The target is a bacterial thioredoxin-dependent peroxiredoxin.

Target sequence: MKNPLLILAGVLGLSVAQAEPLKVGDPAPVVTAVDQNGNEVDLAKIYADGTTLVYFYPKADTPGCTAQACSLRDAYTELTDAGVTVIGVSMDSVGSQKAFAEKYKLPFILIADPDGKLADAFGVPHKLGFASRQAYLIRDGKIVWLDYKASTKQQAQDALAALKALGE

Starting nanobody, numbered sequentially rather than by an antibody scheme: EVQLAESGGGLVEPGGSLRLSCAASGRSISTLSLGWGRQAPGKQRELVATIDKDGQTHYVDSVKGRFTISRDNAKNTVYLQMNSLKPEDTAVYYCNAIELTYEGELEYSWGQGTQVTVSS

The two are predicted to dock like this:
């Protein structure tokens, strides 16, 4: 193939990974990720298999982050009945995410993102290990709803209201 | 309420090293996130390193690989080891305690600062 456009398209594809804030309709980013147990998380498969709530929080086991996680935990049956997989993300280590999940009996995936790779891919602002609180609903690999200033104790209500508005 | 007192600043040649110490009082640091910031002449104060309650560290790119933050909870002290110092590192260095509000905002309690001067 002698088409220079294919070479330029490949280079342009690499630059897309440099993170403007995501919008509804954008593809949901996939990066190498591990959960609170050190197991790899196949984000592409999860995004394809139904509705995914990906939410970001500043620091595991702090009051607002705990309230947000507990909101989702307390509504977990309703979320899973609606076909939602819940994934929490922060720049905490695997060990800190595991301790957080065990302490509050969180039944969902907590991704350890200590280098901020997933936060950067989503365009989530972060400062020295503290990610901004944001939430994203993903369906068929695309963002269908987002909140750049996500709630704490109302996170589950906001997610469920968004699902209703989407006609789930 | 935490009070923070820095020490260990001074004059050093480029390529040299310094170790800053920050003694905390008023409460235990064991549950706090801690950091070091700096303010160069005519510039705004910037955070350069943080360490959380679990020991996870984060650095700005300009100091990564050269600076190391650490904590000693038994001594109620946080440290900044600064290696391969450059003239651009000249600043007043401040220890801080970092509190995350319920809403997710960062609030800082700062010490009085210690001068670091890197001069040939």
């Amino acid at each position: 193939m002698k088409n220079p456009l294919l070479i330029l398209a490949g280079v342009l594809g690499l630059s897309v990974a440099q993170a403007e804030p995501l919008k509804v309709g954008d593809p949901a980013p996939v990066v190498t990720a591990v959960d609170q147990n050190g197991n790899e998380v196949d984000l592409a498969k999860i995004y394809a298999d139904g509705t995914t709530l990906v939410y970001f929080y500043p620091k595991a086991d702090t009051p607002g982050c705990t309230a947000q996680a507990c909101s989702l935990r307390d509504a977990y049956t309703e979320l899973t009945d609606a076909g939602v997989t819940v994934i929490g993300v922060s720049m905490d280590s695997v060990g800190s995410q595991k301790a957080f999940a065990e302490k509050y009996k969180l039944p969902f995936i907590l991704i350890a993102d200590p280098d901020g790779k997933l936060a950067d891919a989503f365009g989530v602002p972060h400062k020295l290990g503290f990610a901004s609180r944001q939430a994203y609903l993903i369906r068929d690999g695309k963002i269908v709803w987002l909140d750049y200033k996500a709630s704490t104790k109302q996170q589950a209500q906001d997610a469920l209201a968004a699902l209703k508005a989407l006609g789930e | 309420e935490v009070q923070l007192a820095e020490s260990g600043g001074g004059l050093v040649e480029p390529g040299g090293s310094l170790r800053l110490s920050c003694a905390a009082s008023g409460r235990s640091i064991s549950t706090l996130s801690l950091g070091w910031g700096r303010q160069a002449p005519g510039k705004q104060r910037e955070l350069v390193a943080t360490i959380d309650k679990d020991g996870q560290t984060h650095y700005v790119d300009s100091v990564k690989g050269r600076f190391t933050i650490s904590r000693d909870n038994a001594k109620n002290t946080v440290y900044l080891q600064m290696n391969s110092l450059k003239p651009e590192d000249t600043a007043v260095y401040y220890c801080n305690a970092i509190e995350l509000t319920y809403e997710g905002e960062l609030e800082y309690s700062w010490g009085q600062g210690t001068q670091v001067t890197v001069s040939s």

All structures and binding effects here are computed predictions, not measurements.

The binder's L106, in CDR3, rests against the target's F130. Would a colleague be right to expect weaker binding from L106->M? No, predicted binding is comparable, and the substitution is not kept. Methionine covers the same ring, which the binder's L100 now also reaches. One flexible hydrophobic side chain seems to serve as well as another.

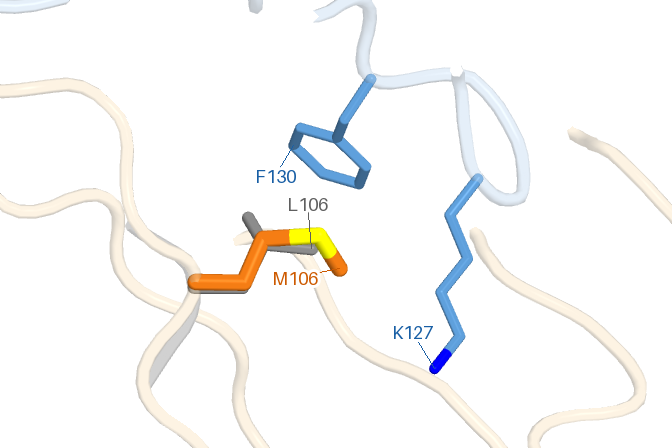
L106->M beside the target's K127 and F130, with the old side chain gray, the new one orange and target residues blue. The close-ups each come from a single predicted structure, whose polar contacts are dashed; the text counts only contacts that most of the models share.

In CDR2, D52 forms a salt bridge with the target's K59 but lies near the like-charged D92. Would D52->E loosen the binder's grip? Yes, the predicted grip is far weaker. Glutamate keeps the bridge and escapes D92, yet the binder's H58 loses its hydrogen bond to the target's P114 backbone. The extra length may disturb the fit of CDR2.

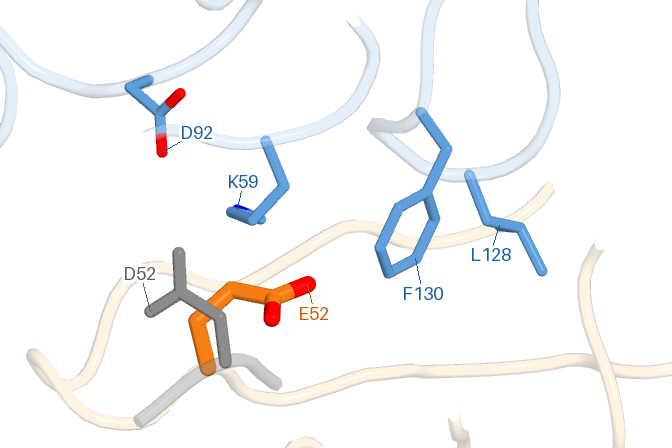
D52->E with the target's K59, D92, L128 and F130.

D54, in CDR2, hydrogen-bonds to the target's S96, while L106 meets F130. Which binds more strongly, D54->E + L106->R or the best design so far? Neither; the predictions look equivalent, and the pair is dropped. E54 only grazes S96, while R106 lies along the target's K127 and F130 and bonds to the K127 backbone. A gain may offset a loss, but the two cannot be separated.

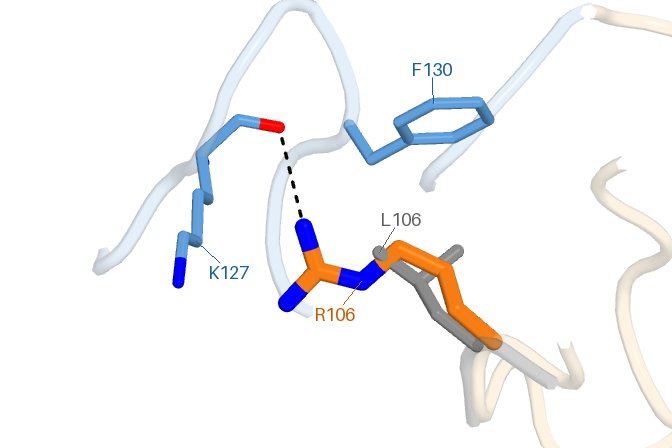
L106->R with the target's K127 and F130.

Consider again D52, between the target's K59 and D92. Is it fair to suspect that D52->R binds more poorly? Yes, it is predicted to be weaker. Arginine forms a salt bridge with D92 and bonds to the target's G129 backbone, but puts positive charge beside K59. Since longer residues of either charge lose, aspartate's compact size probably matters.

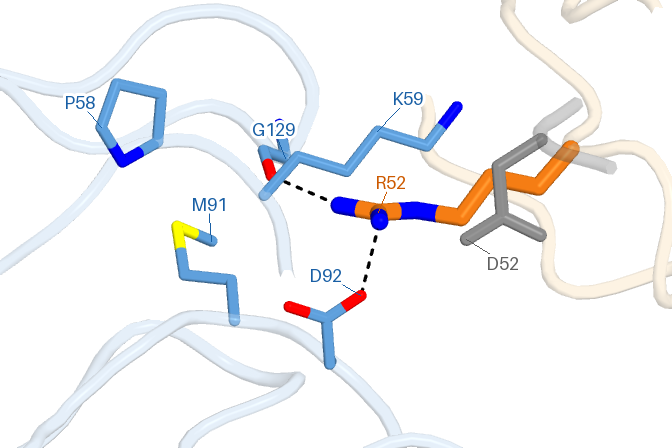
D52->R among the target's P58, K59, M91, D92 and G129.

If L106->Y replaced the leucine on the target's F130, would the hold slacken? No, the modelled hold stays about the same, so leucine remains. Tyrosine reaches the target's P58 as well as F130, while the binder's Y102 loses close contact with G64 and T152. Position 106 seems content with various large side chains.

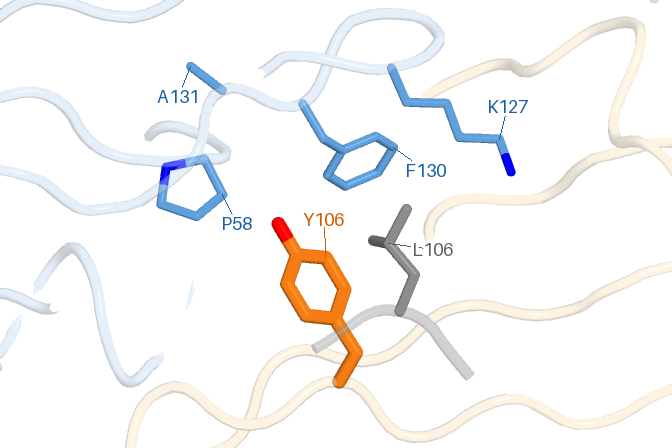
L106->Y with the target's P58, K127, F130 and A131.

The binder's Y59, in CDR2, only brushes the target's L128. How does Y59->L rank against the best design so far? They are level in the prediction, and tyrosine stays. Leucine is just as peripheral, which suggests this side chain contributes little.

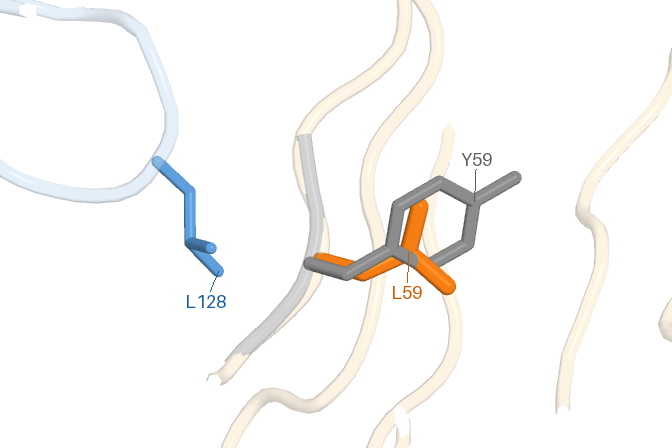
Y59->L near the target's L128, with the old binder laid onto the new pose.

S33, in CDR1, sits at the fringe of the target's F130. Suppose someone expects S33->A to bind more poorly: should we agree? No, computed binding is similar, and serine is retained. Alanine makes the same faint contact, so the hydroxyl appears unimportant.

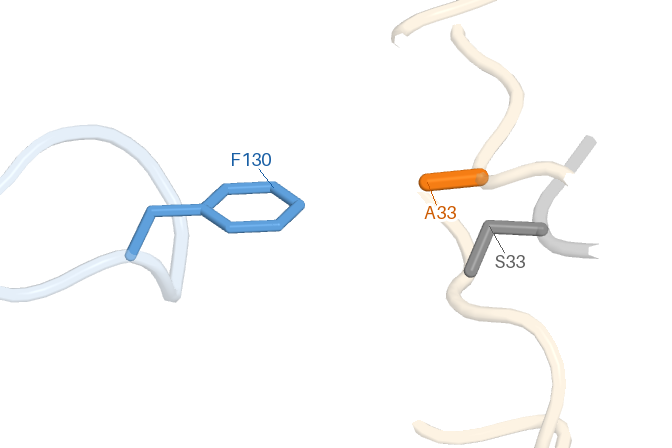
S33->A beside the target's F130.

With S33 skimming the target's F130 and D54 bonded to its S96, would S33->W + D54->Q cost the binder its grip? Yes, the predicted grip loosens greatly. Tryptophan presses against the target's K59 and F130, while glutamine loses the S96 bond. Crowding by the large ring is plausible, though neither substitution is tested alone.

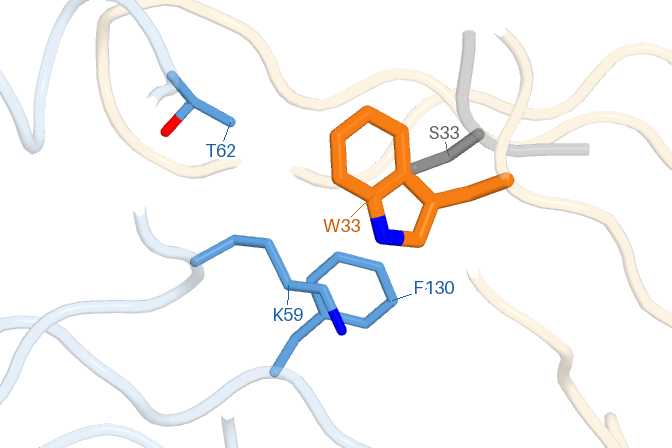
S33->W with the target's K59, T62 and F130.

E103, in CDR3, makes only glancing contact with the target's R133. Which should bind better, E103->S or the best design so far? Neither leads in the prediction, so glutamate stays. Serine is also marginal, and with no salt bridge to lose, the charge probably matters little.

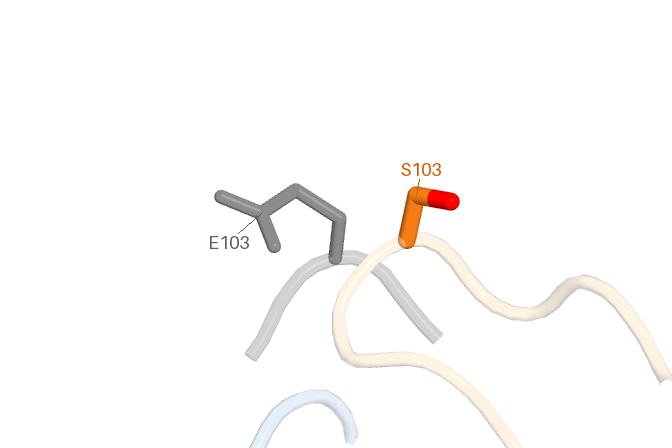
E103->S, with no target residue close enough to be drawn.

H58, in CDR2, lies against the target's L128 and G129 and hydrogen-bonds to its P114 backbone. Is a colleague right that H58->Y binds more poorly? No, it is predicted to bind more strongly and becomes the best design so far. Tyrosine gives up the P114 bond but keeps L128 and G129, adds contact with the target's M91, and bonds to K59 and the M91 backbone. The larger ring probably fills this partly hydrophobic patch better.

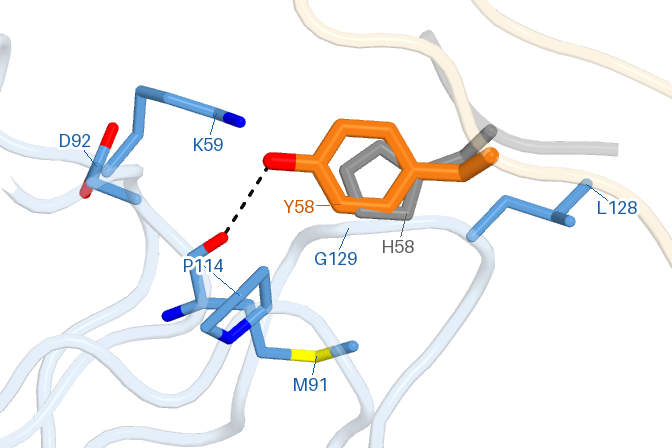
H58->Y among the target's K59, M91, P114, L128 and G129.

Y102, in CDR3, spreads over the target's P63, G64, A67 and T152, with hydrogen bonds to T152 and R133. Would Y102->D weaken the hold? Yes, the modelled hold is much weaker. Aspartate scarcely reaches this surface, and a short, charged side chain is presumably poor cover for proline and alanine.

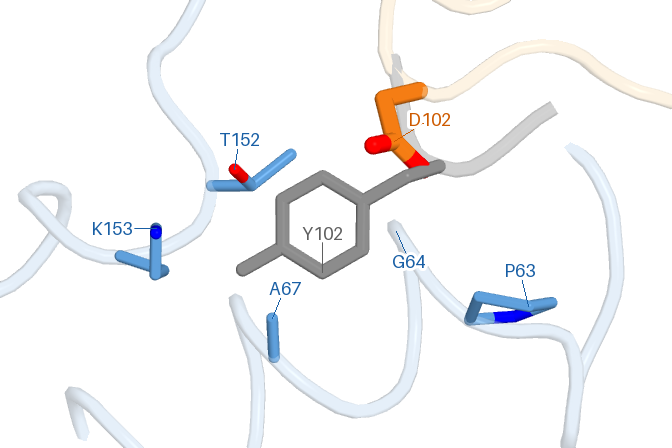
Y102->D with the target's P63, G64, A67 and T152.

G104, in CDR3, is only loosely in touch with the target's P58 and R133. Where does G104->Q rank against the best design so far? Far below it in predicted binding. Glutamine contacts both residues and bonds to R133, but the pose shifts, and the binder's Y102 loses its R133 bond and its close fit against T152. Making room for a long side chain may cost more than it returns.

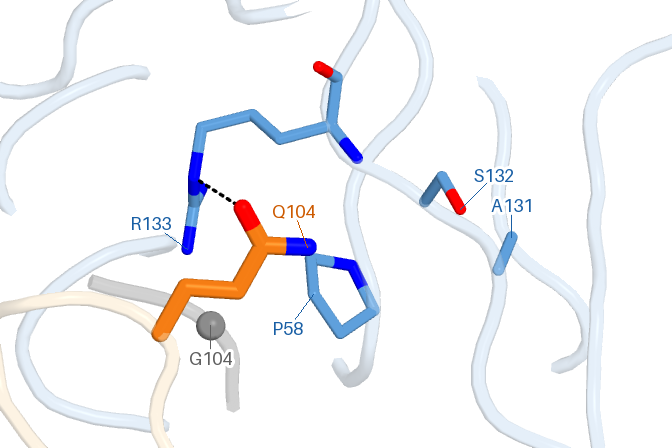
G104->Q with the target's P58, A131, S132 and R133.

Y59 grazes the target's L128, and Y102 covers the patch around P63. Should we believe a claim that Y59->F + Y102->S binds more poorly? Yes, predicted binding falls sharply. F59 stays peripheral, the binder's V60 loses L128, and serine leaves P63 and G64 nearly bare. Serine is the likelier cause, given the earlier results at both positions, though it is not isolated.

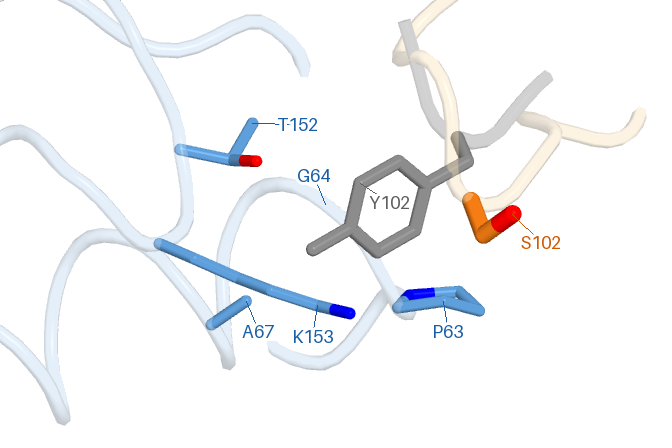
Y102->S with the target's P63, G64, A67 and T152.

L100, in CDR3, nestles against the target's P58 and T62. If L100->D were made, would the grip loosen? No, it is predicted to tighten, and this variant is now the best design so far. Aspartate keeps those contacts, forms a salt bridge with the target's R133, and hydrogen-bonds to T62 and the C65 backbone, while its own backbone pairs with G64. The pose shifts, drawing the binder's T50 onto F130 and Y102 away from G64 and A67. The site apparently offers polar partners that leucine could not use.

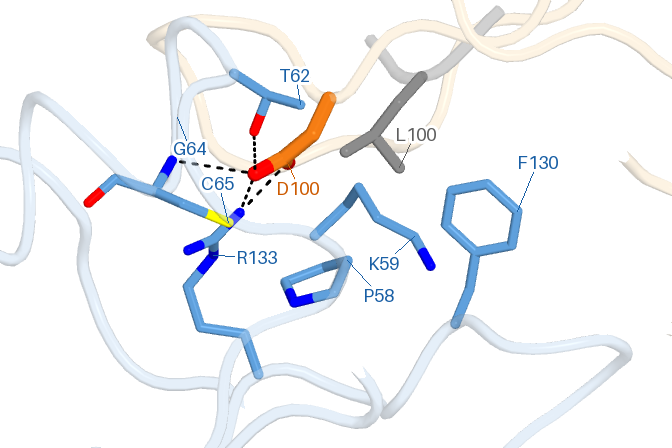
L100->D among the target's P58, T62, G64, C65 and R133.

D100 now engages the target's P58, T62, G64, C65 and R133. Which binds more strongly, D100->T or the best design so far? The best design so far, by a wide predicted margin. Threonine loses the whole network and meets only F130, and the pose moves, loosening CDR2's contacts with the target's K59 and D61. Being small and polar is evidently not enough; the carboxylate seems to be what counts.

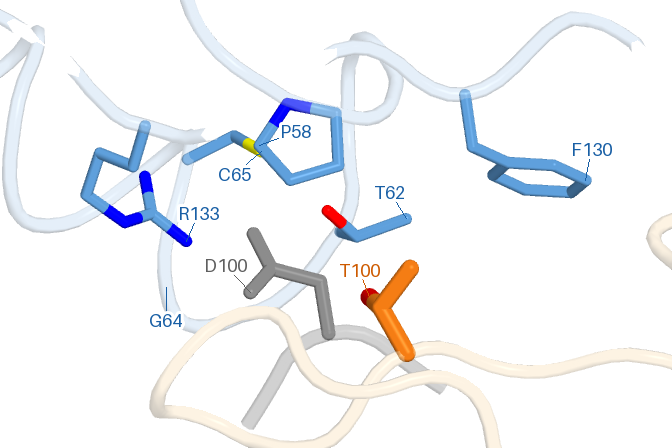
D100->T with the target's T62, G64, C65, F130 and R133.

G104 now lies just within reach of the target's R133 and T152. Is it true that G104->P binds more poorly? No, the predictions are comparable, and glycine is kept. Proline only skims the target's R133 and A150. A compact residue may fit where glutamine did not, although D100 has since changed the pose.

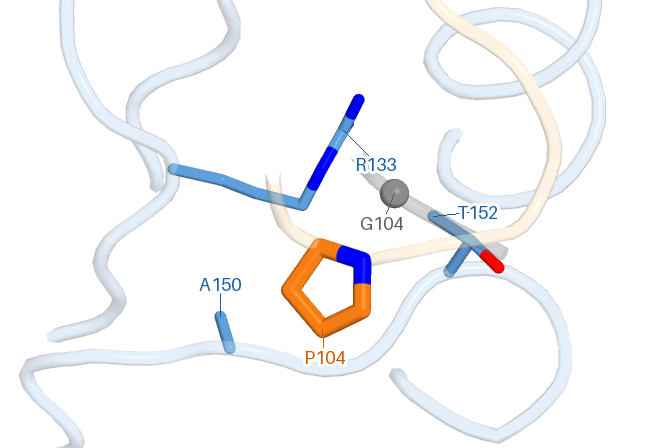
G104->P near the target's R133, A150 and T152.

Y58 covers the target's M91, L128 and G129 and bonds to the M91 and P114 backbones, while Y102 rests on P63 with a backbone bond to T152. Would Y58->F + Y102->L loosen the grip? No, the computed grip tightens, and both substitutions are kept. Phenylalanine covers the same patch without the hydrogen bonds, leucine preserves the contacts at 102, and the binder's L47 gains the target's K127. Both sites seem to need hydrophobic bulk more than a hydroxyl, but the contacts do not clearly explain the gain, and neither substitution can claim it alone.

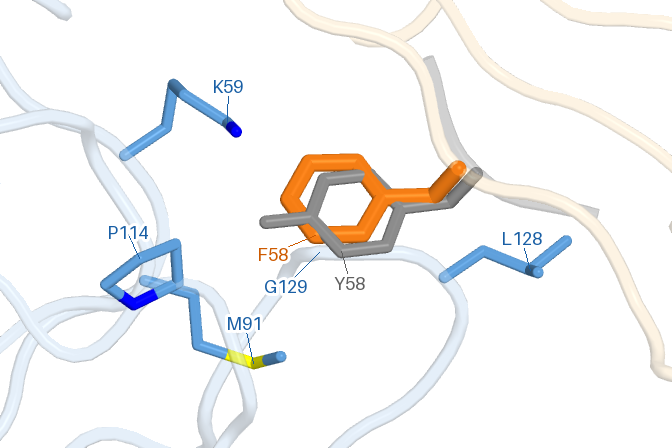
Y58->F with the target's K59, M91, P114, L128 and G129.

This variant is the best overall. It carries H58->F + L100->D + Y102->L and is predicted to bind far better than the start, with a confidently modelled interface.

Final sequence: EVQLAESGGGLVEPGGSLRLSCAASGRSISTLSLGWGRQAPGKQRELVATIDKDGQTFYVDSVKGRFTISRDNAKNTVYLQMNSLKPEDTAVYYCNAIEDTLEGELEYSWGQGTQVTVSS

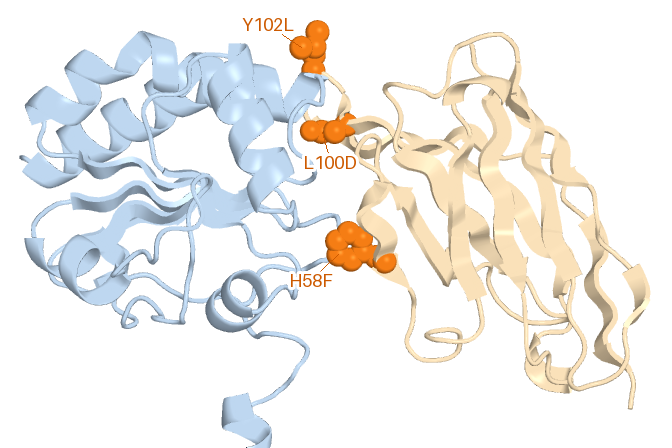
The final complex, target pale blue and binder pale orange, with side chains that differ from the start as orange spheres.

What, then, does this target want from a binder? The predictions favor aspartate at binder position 100, facing the target's T62, C65 and R133, and aspartate at 52, paired with K59. They favor an aromatic ring at 58, over the target's M91, L128 and G129, and a sizeable hydrophobic residue at 102, on P63. The binder's L47, T50, V60 and I98, never varied, complete the cover of L128 and F130, while positions 59, 103 and 106 appear tolerant.

The predictions argue against longer charged residues at 52, threonine at 100, small polar residues at 102, a long side chain at 104 and, less certainly, a bulky one at 33. Added contacts alone do not promise stronger predicted binding: a side chain must suit its partners without displacing its neighbours' useful contacts.